# Minibinder design review: the Enterococcus penicillinase repressor

Target sequence: MRSLTRKELEILSVFWKNPTKELYVKDVIQSATKLNKNTVPVVIKKLADEGFLKPSSVQKVGKTFAQYYLANVSEDEYIASQFSRKGRQNLFAAFIQKDAKKEELEDLAELLQKKLEQLNEE

Starting binder sequence: MSLEEKILELLKEINKDFPDFVNDVLSAQYYPIASAIDAIKKIIKTSKDKNEKELAKELLELFEKLKKELEQ

Co-folded model of the target and the binder:
Amino acid sequence: MRSLTRKELEILSVFWKNPTKELYVKDVIQSATKLNKNTVPVVIKKLADEGFLKPSSVQKVGKTFAQYYLANVSEDEYIASQFSRKGRQNLFAAFIQKDAKKEELEDLAELLQKKLEQLNEE
Amino acid sequence: MSLEEKILELLKEINKDFPDFVNDVLSAQYYPIASAIDAIKKIIKTSKDKNEKELAKELLELFEKLKKELEQ
Repeated sequence: MRSLTRKELEILSVFWKNPTKELYVKDVIQSATKLNKNTVPVVIKKLADEGFLKPSSVQKVGKTFAQYYLANVSEDEYIASQFSRKGRQNLFAAFIQKDAKKEELEDLAELLQKKLEQLNEE
Repeated sequence: MSLEEKILELLKEINKDFPDFVNDVLSAQYYPIASAIDAIKKIIKTSKDKNEKELAKELLELFEKLKKELEQ
């Protein structure tokens, strides 16, 4: 998954604030006030073409028609995709060694046990 | 049914099977009528799906009528 530009992240972040709420271009312009209003439709189209947004309903808005969109990639999925496999392993190791509480370690140990048992049965 | 209602119903029908069609037609919502007409014409020219072409021709007719109404 490619890294998004600052403009693309600003727009996609509007959708991530309320991931179940469909939005059209005017909703995004009103929320992303730092962006030029002429840029927003172009970036939404690009994000939809690349699968970061998905078109949802079509609605009449005043005397015109609006394509509504939803986020197609969650914030968590995007953030996870920006780390290499080794980077994710290093972050996980640092969490275990420096930050994790006993209860969190117990939960992770159970998850690891179950996954290892699953893999041995394959 | 008003012209706008006919257009909305046709857009909803198209959106069921051709979501890229509607996304292309309406994605430039900032200046919609001329951009929408140009996008519909491009679909008519380039589509390989007979049903998509037929729906695009029907939608073009409705958008051209809407353009005339707005110019009056």

The site on the penicillinase repressor included strands spanning P55 to K60 and T64 to Y69, where nonpolar V58 and F65 lay among polar residues such as Q67. The target's helices contributed V25, K26, I29, P41, K45 and D49, and its loops added K37, N38 and K63.

All structures and outcomes here came from computation, not from an assay. Each round edited the template, meaning the best design up to that point. The first template, a 72-residue minibinder, could not be placed reliably on the target.

## Round 1: K12Y and P19F

Aromatic rings replaced the binder's K12 in helix 1 and P19 in helix 2, neither of which had known contacts. The pair underperformed in silico and was dropped. Its placement remained uncertain, so no contact explained the loss.

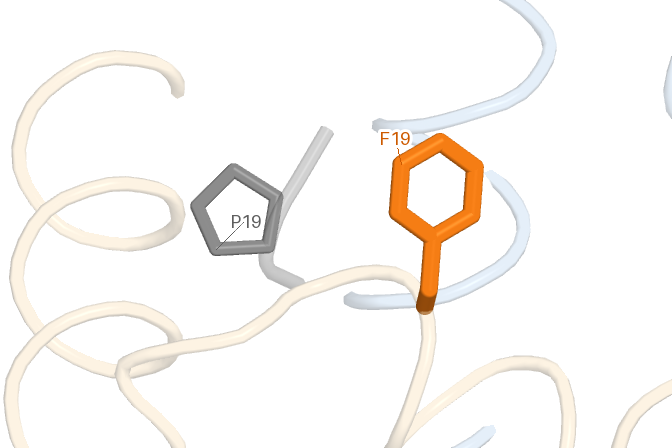
P19F with the old binder laid onto the new pose, old side chain gray and new orange; target residues, otherwise blue, are too distant to be drawn. Only one of the repeated predictions is pictured each time, with dashes for its possible hydrogen bonds; the text counts only contacts that most of the models share.

## Round 2: Y30W

The binder's loop residue Y30, with no established partner, became a larger tryptophan. The prediction was essentially unchanged, and the template stayed. W30 did settle against the target's K26 and P41, but those contacts brought no net advantage.

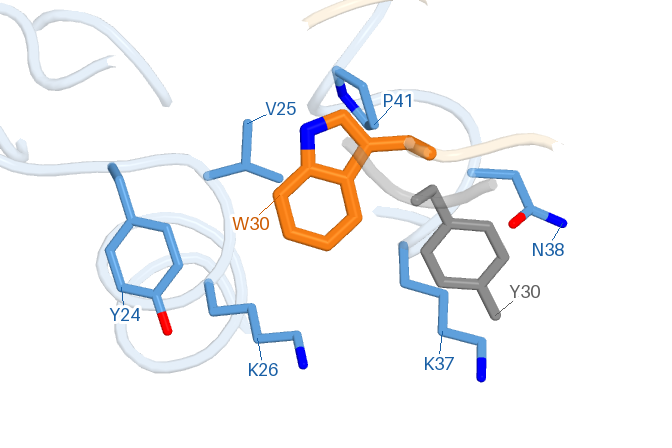
Y30W near target residues K26, K37, N38 and P41.

## Round 3: L11S

Serine replaced L11 in binder helix 1, whose contacts were unknown. The variant came out behind in the prediction and was discarded. It had no dependable pose, though losing a nonpolar side chain may have weakened the helix or its packing.

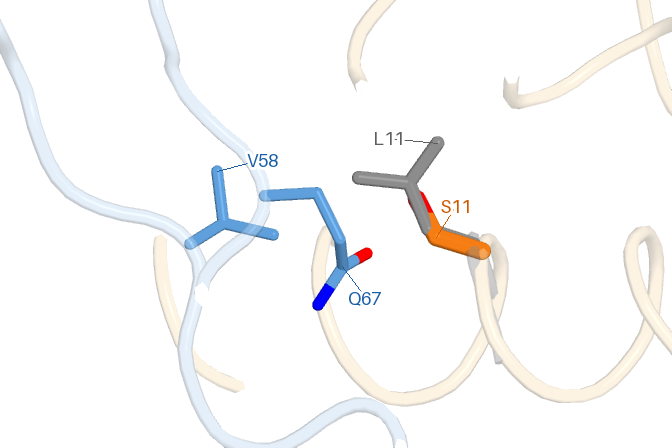
L11S with target V58 and Q67, the old binder laid onto the new pose.

## Round 4: L11F and Y30R

The binder's L11 became phenylalanine and its Y30 became arginine, with no prior contacts to go by. Together they were predicted to diminish binding, and neither was kept. The complex stayed ill-defined, and the effects of added bulk and added charge could not be separated.

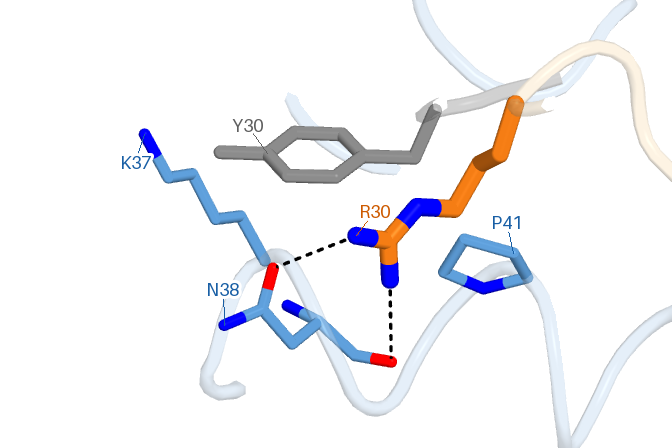
Y30R beside target K37, N38 and P41.

## Round 5: V22E and Y30W

Y30W returned alongside a glutamate for V22 in binder helix 2; neither original residue had assignable contacts. This design underperformed the template in silico and was set aside. It lacked a reliable pose. Since Y30W alone had been neutral, putting a charge at nonpolar position 22 was the likelier cause.

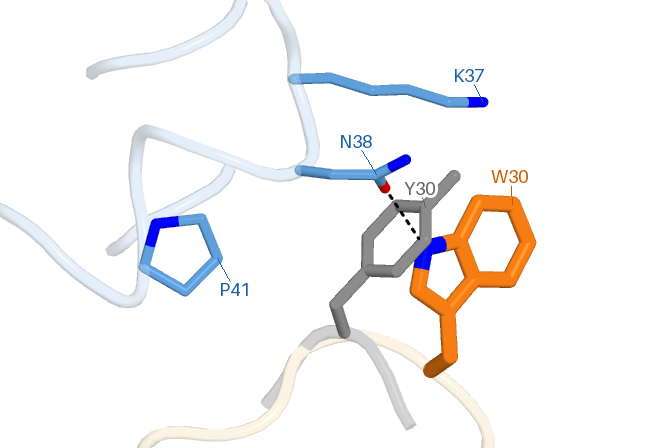
Y30W with target K37, N38 and P41.

## Round 6: N15R

A long, positive arginine replaced N15 in binder helix 1, which had no known partner. The edit came out behind in the prediction and was not retained. With the binder's position still unsettled, the structure offered no reason.

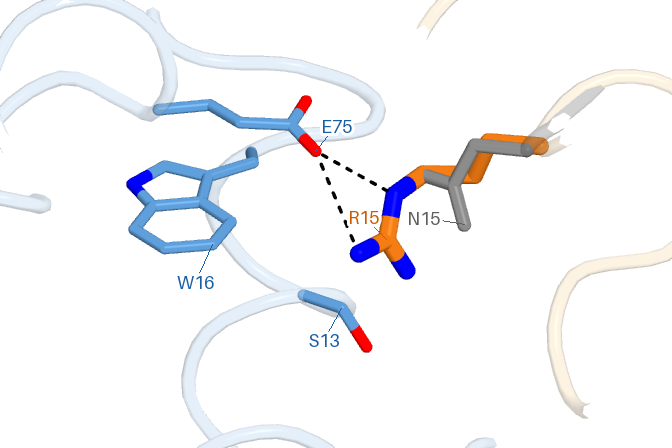
N15R with target S13, W16 and E75, the old binder laid onto the new pose.

## Round 7: Q29Y and L66Y

Tyrosines replaced the binder's loop residue Q29 and helix 4 residue L66, both without defined contacts. The pair was predicted to boost binding and became the template.

Binder Y29 lay against the target's K26 and I29. Binder Y66 rested on target K63 and F65 and hydrogen-bonded to the K63 backbone. Tyrosine plausibly suited both spots because its ring can cover nonpolar groups, including the stem of a lysine, while its hydroxyl tolerates polar surroundings. Neither edit was tested alone.

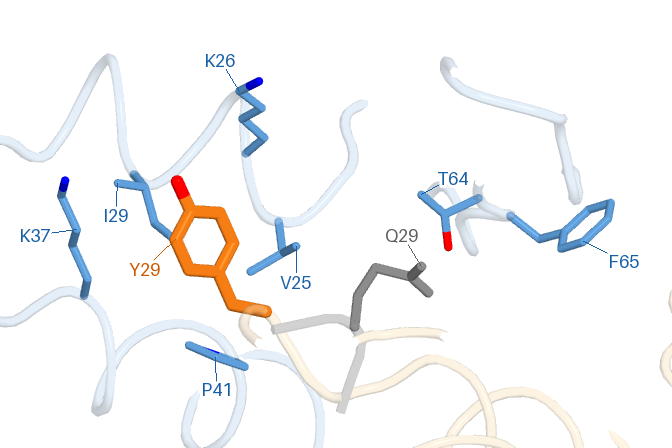
Q29Y among target V25, K26, I29 and K37.

## Round 8: D20S and L26P

Serine replaced D20 in binder helix 2, which sat near the like-charged target D49. Proline replaced the binder's loop residue L26, which touched target F65, A66 and Q67. The modelled interface deteriorated sharply, and the template stood.

The binder could no longer be placed with confidence. Proline restricts the backbone and lacks an amide hydrogen, so it may have spoiled the loop's fit along the target strand, though this round did not isolate it.

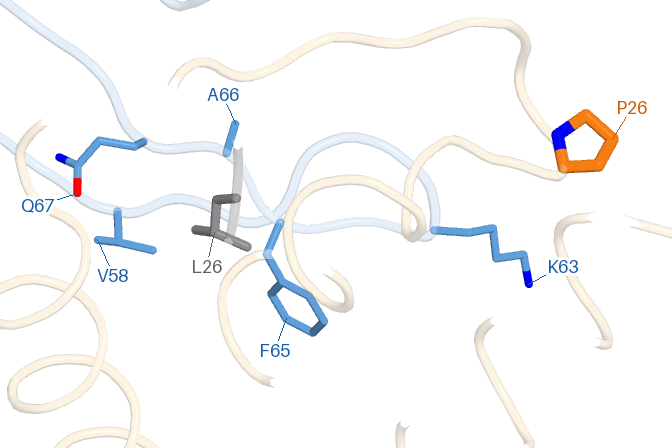
L26P with target F65, A66 and Q67, the variant laid onto the earlier design's pose.

## Round 9: L26A

The binder's L26, in contact with target F65, A66 and Q67, was shortened to alanine. The variant ran about level with the template in silico and was not adopted.

A26 still touched target A66 and Q67 and formed a backbone-to-backbone hydrogen bond with Q67, but lost F65. Binder V22 replaced N15 against target V58. The new bond may have offset the smaller side chain.

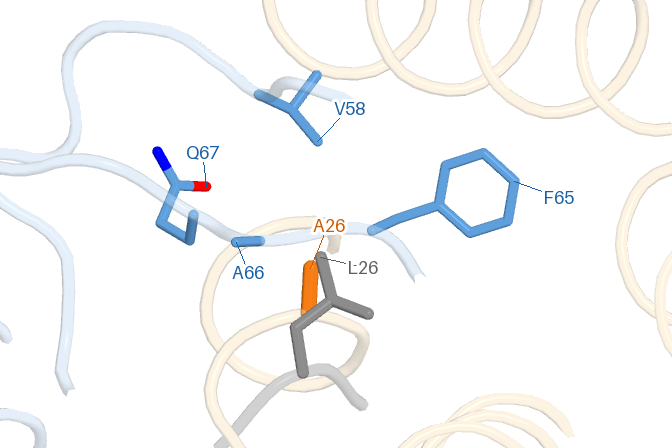
L26A beside target V58, F65, A66 and Q67.

## Round 10: L26A and A39E

The same shortening of binder L26, next to target F65 through Q67, was paired with a glutamate for A39, a helix 3 residue with no consistent target contact. The combination came out behind in the prediction and was dropped.

A26 touched target F65 and again bonded to the Q67 backbone, while E39 found no steady partner. Binder Y30 gained contacts with target I29, K37 and P41, but binder P32 and I33 left target T64. As L26A alone had been neutral, A39E probably did the harm indirectly, perhaps by shifting helix 3.

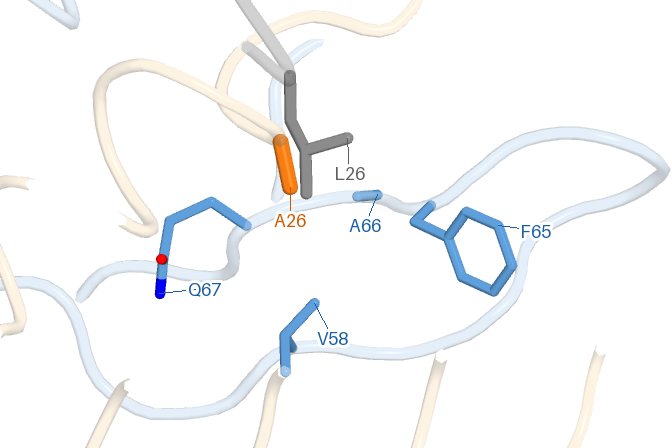
L26A with target V58, F65, A66 and Q67.

## Round 11: I7M and K12N

In binder helix 1, methionine replaced I7, which lay against target F65, and asparagine replaced K12, which grazed target V58. The modelled interface deteriorated, so neither edit went forward.

M7 kept the F65 contact, N12 met V58 and hydrogen-bonded to its backbone, and binder L26 also reached V58. However, binder N15, N23 and Y29 lost their packing against target V58, Y69 and I29, respectively. Those scattered losses may have outweighed the local gain.

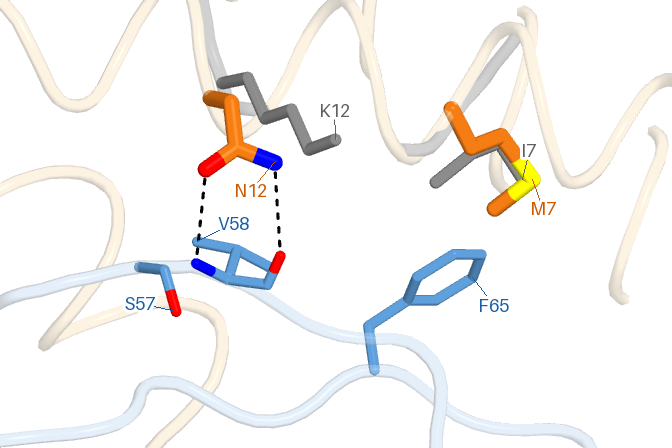
K12N and I7M near target S57, V58 and F65.

## Round 12: N23G

Glycine replaced N23 in binder helix 2, removing a side chain that touched and hydrogen-bonded to target Y69. The variant outperformed the template in silico by a wide margin and took its place.

G23 only brushed target K45, Q67 and Y69. Elsewhere, binder N15 traded its contact with target V58 for a hydrogen bond to Q67, binder V22 replaced L26 against Q67, and binder Y29 reached target K37. Removing the side chain probably let the neighboring residues seat better, which seemed worth more than the bond given up.

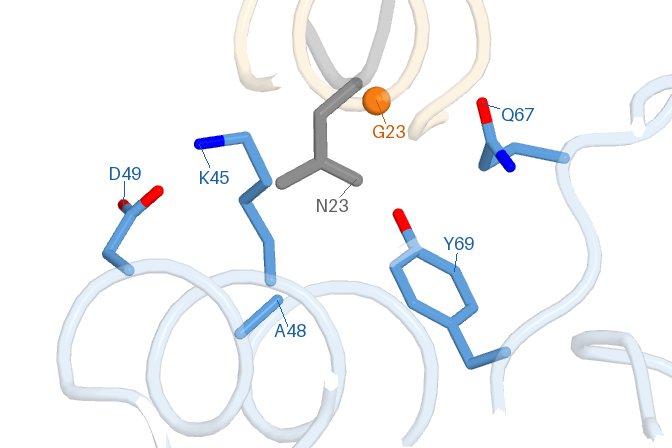
N23G facing target K45, D49, Q67 and Y69.

## Round 13: S27T

The binder's loop residue S27, in light contact with target P41, gained a methyl group as threonine. This was predicted to diminish binding greatly and was rejected.

T27 pressed against target P41 and K45. Binder N15 moved from target Q67 to V58 and the S56 backbone, and binder P19 met target P55. Meanwhile, binder V22 lost target Q67 and binder Y29 lost target I29. The extra bulk may have levered the binder out of its previous seating.

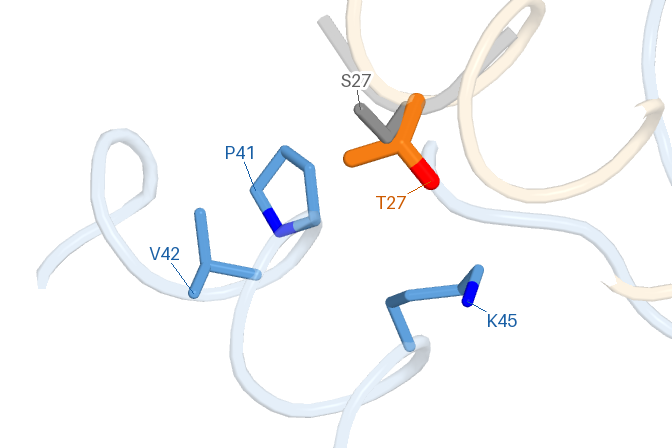
S27T next to target P41, V42 and K45.

## Round 14: N15K

Lysine replaced the binder's N15, the hydrogen-bond partner of target Q67. The variant fell far behind in the prediction, leaving the template in place.

K15 bonded instead to the target's S56 backbone and touched V58, while binder V22 lost contact with Q67. Asparagine's short amide can both donate and accept hydrogen bonds, which likely matched glutamine better than a long, charged side chain did.

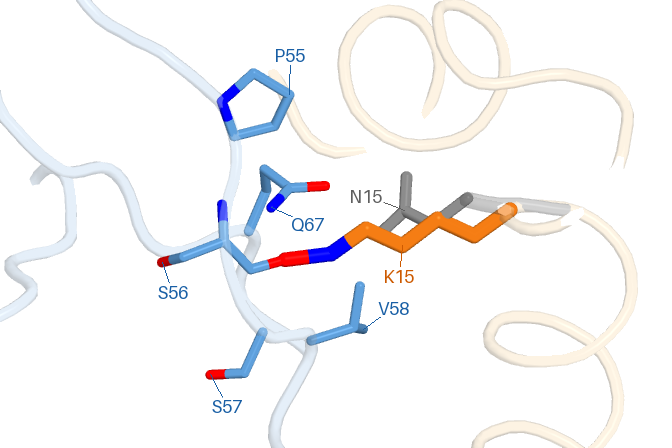
N15K near target S56, V58 and Q67.

## Round 15: D20S and L26A

The binder's D20, still close to target D49, became serine, and its L26, now touching target F65 and A66, became alanine. The modelled interface improved, and both edits entered the template.

S20 hydrogen-bonded to target K45. A26 kept both of leucine's contacts and added the backbone bond with target Q67. Binder P19 and V22 gained contacts with target P55 and V58, respectively. Relief of charge repulsion and backbone pairing could both have helped, as neither edit was tried alone on this template. The result also pointed toward proline as the problem in round 8.

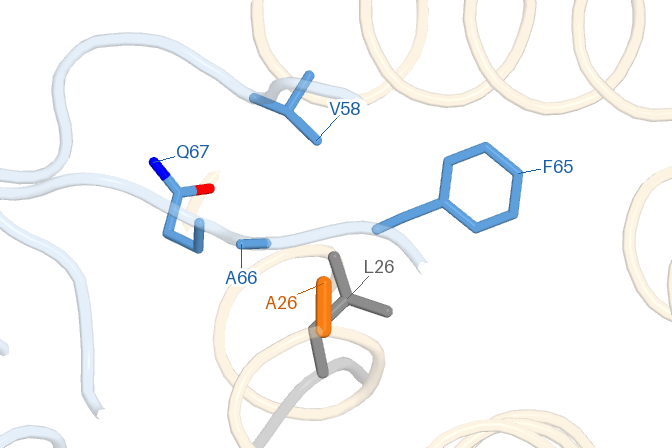
L26A alongside target V58, F65, A66 and Q67.

## Round 16: N15K and Y29D

Lysine replaced binder N15, bonded to target Q67, and aspartate replaced binder Y29, which covered target V25, K26, I29 and K37. The pair underperformed heavily in silico and was discarded.

K15 again turned to the target's S56 backbone, and D29 held no lasting contact despite the nearby lysines. Binder K12 and P19 lost target V58 and P55. Removing the ring may have hurt, but N15K alone had already caused a large drop on the previous template.

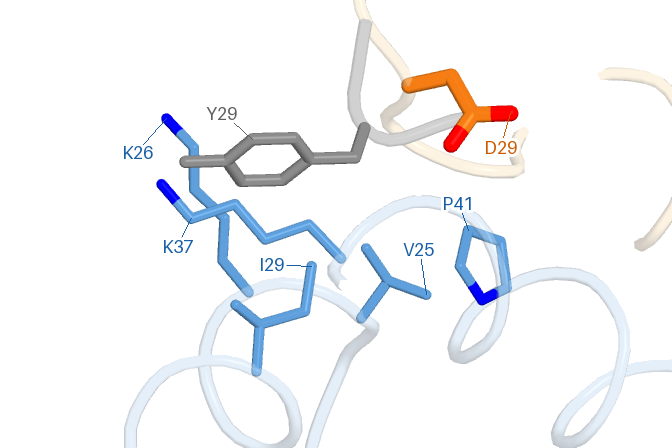
Y29D with target V25, K26, I29 and K37.

## Round 17: N15K and L55K

Lysines replaced the binder's N15, partner to target Q67, and L55, a helix 4 residue without regular target contact. Predicted binding diminished steeply, and the template was retained.

No trustworthy pose emerged to explain the result. N15K was already suspect, and a charge at position 55 might also have disturbed the binder's own packing.

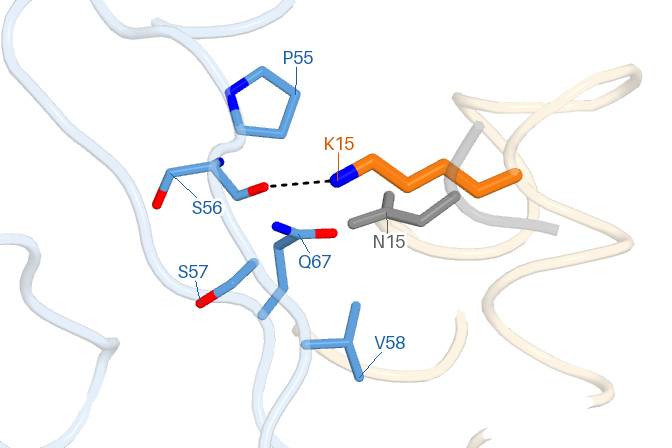
N15K with target P55, S56, V58 and Q67.

## Round 18: N15V and I33V

Valines replaced binder N15, bonded to target Q67, and I33 in binder helix 3, which skimmed target K63 and T64. The design came out far behind in the prediction and was not kept.

V15 made only glancing contact with Q67, as did V33 with K63. Binder K12 and P19 lost target V58 and P55, and the bond from binder S20 to target K45 disappeared. Valine's side chain cannot hydrogen-bond, a likely cause given the results with lysine, although I33V could have contributed.

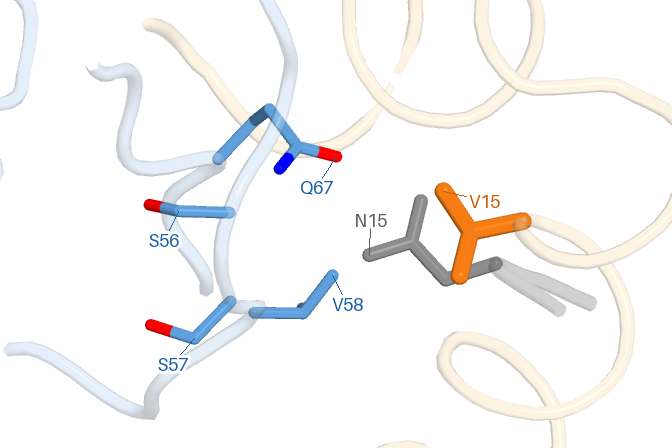
N15V near target S56, S57, V58 and Q67.

## The design with Q29Y, L66Y, N23G, D20S and L26A

The best design overall was the template from round 15. It far outperformed the starting binder in silico, and its interface was predicted with confidence.

Final binder sequence: MSLEEKILELLKEINKDFPSFVGDVASAYYYPIASAIDAIKKIIKTSKDKNEKELAKELLELFEKYKKELEQ

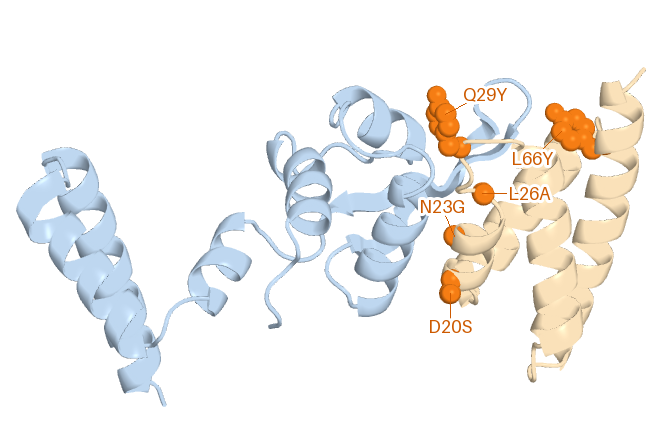
The whole final complex, with the target pale blue, the binder pale orange and side chains that differ from the start as orange spheres.

The predictions favored nonpolar cover for the target's V58 and F65, supplied by binder I7, L8, L11, V22 and F63. They also favored tyrosines at binder positions 29 and 66, introduced as a pair, one against the target's helical patch around K26 and I29 and the other against its K63 and F65. Salt bridges joined binder E4 to target K60 and binder D24 to target K45, though no edit tested them.

Near the target's Q67 and K45, the predictions preferred compact binder residues: asparagine at 15 to bond with Q67, glycine at 23, and serine over threonine at 27. Neutral serine at 20 and alanine at 26 were favored together, with the alanine's backbone bonded to the target strand.

The predictions argued against replacing binder N15, making L11 polar or enlarging S27. With less certainty, because the edits came in pairs, they also disfavored proline at binder position 26, glutamate at 22 or 39, and an acidic residue facing the target's D49.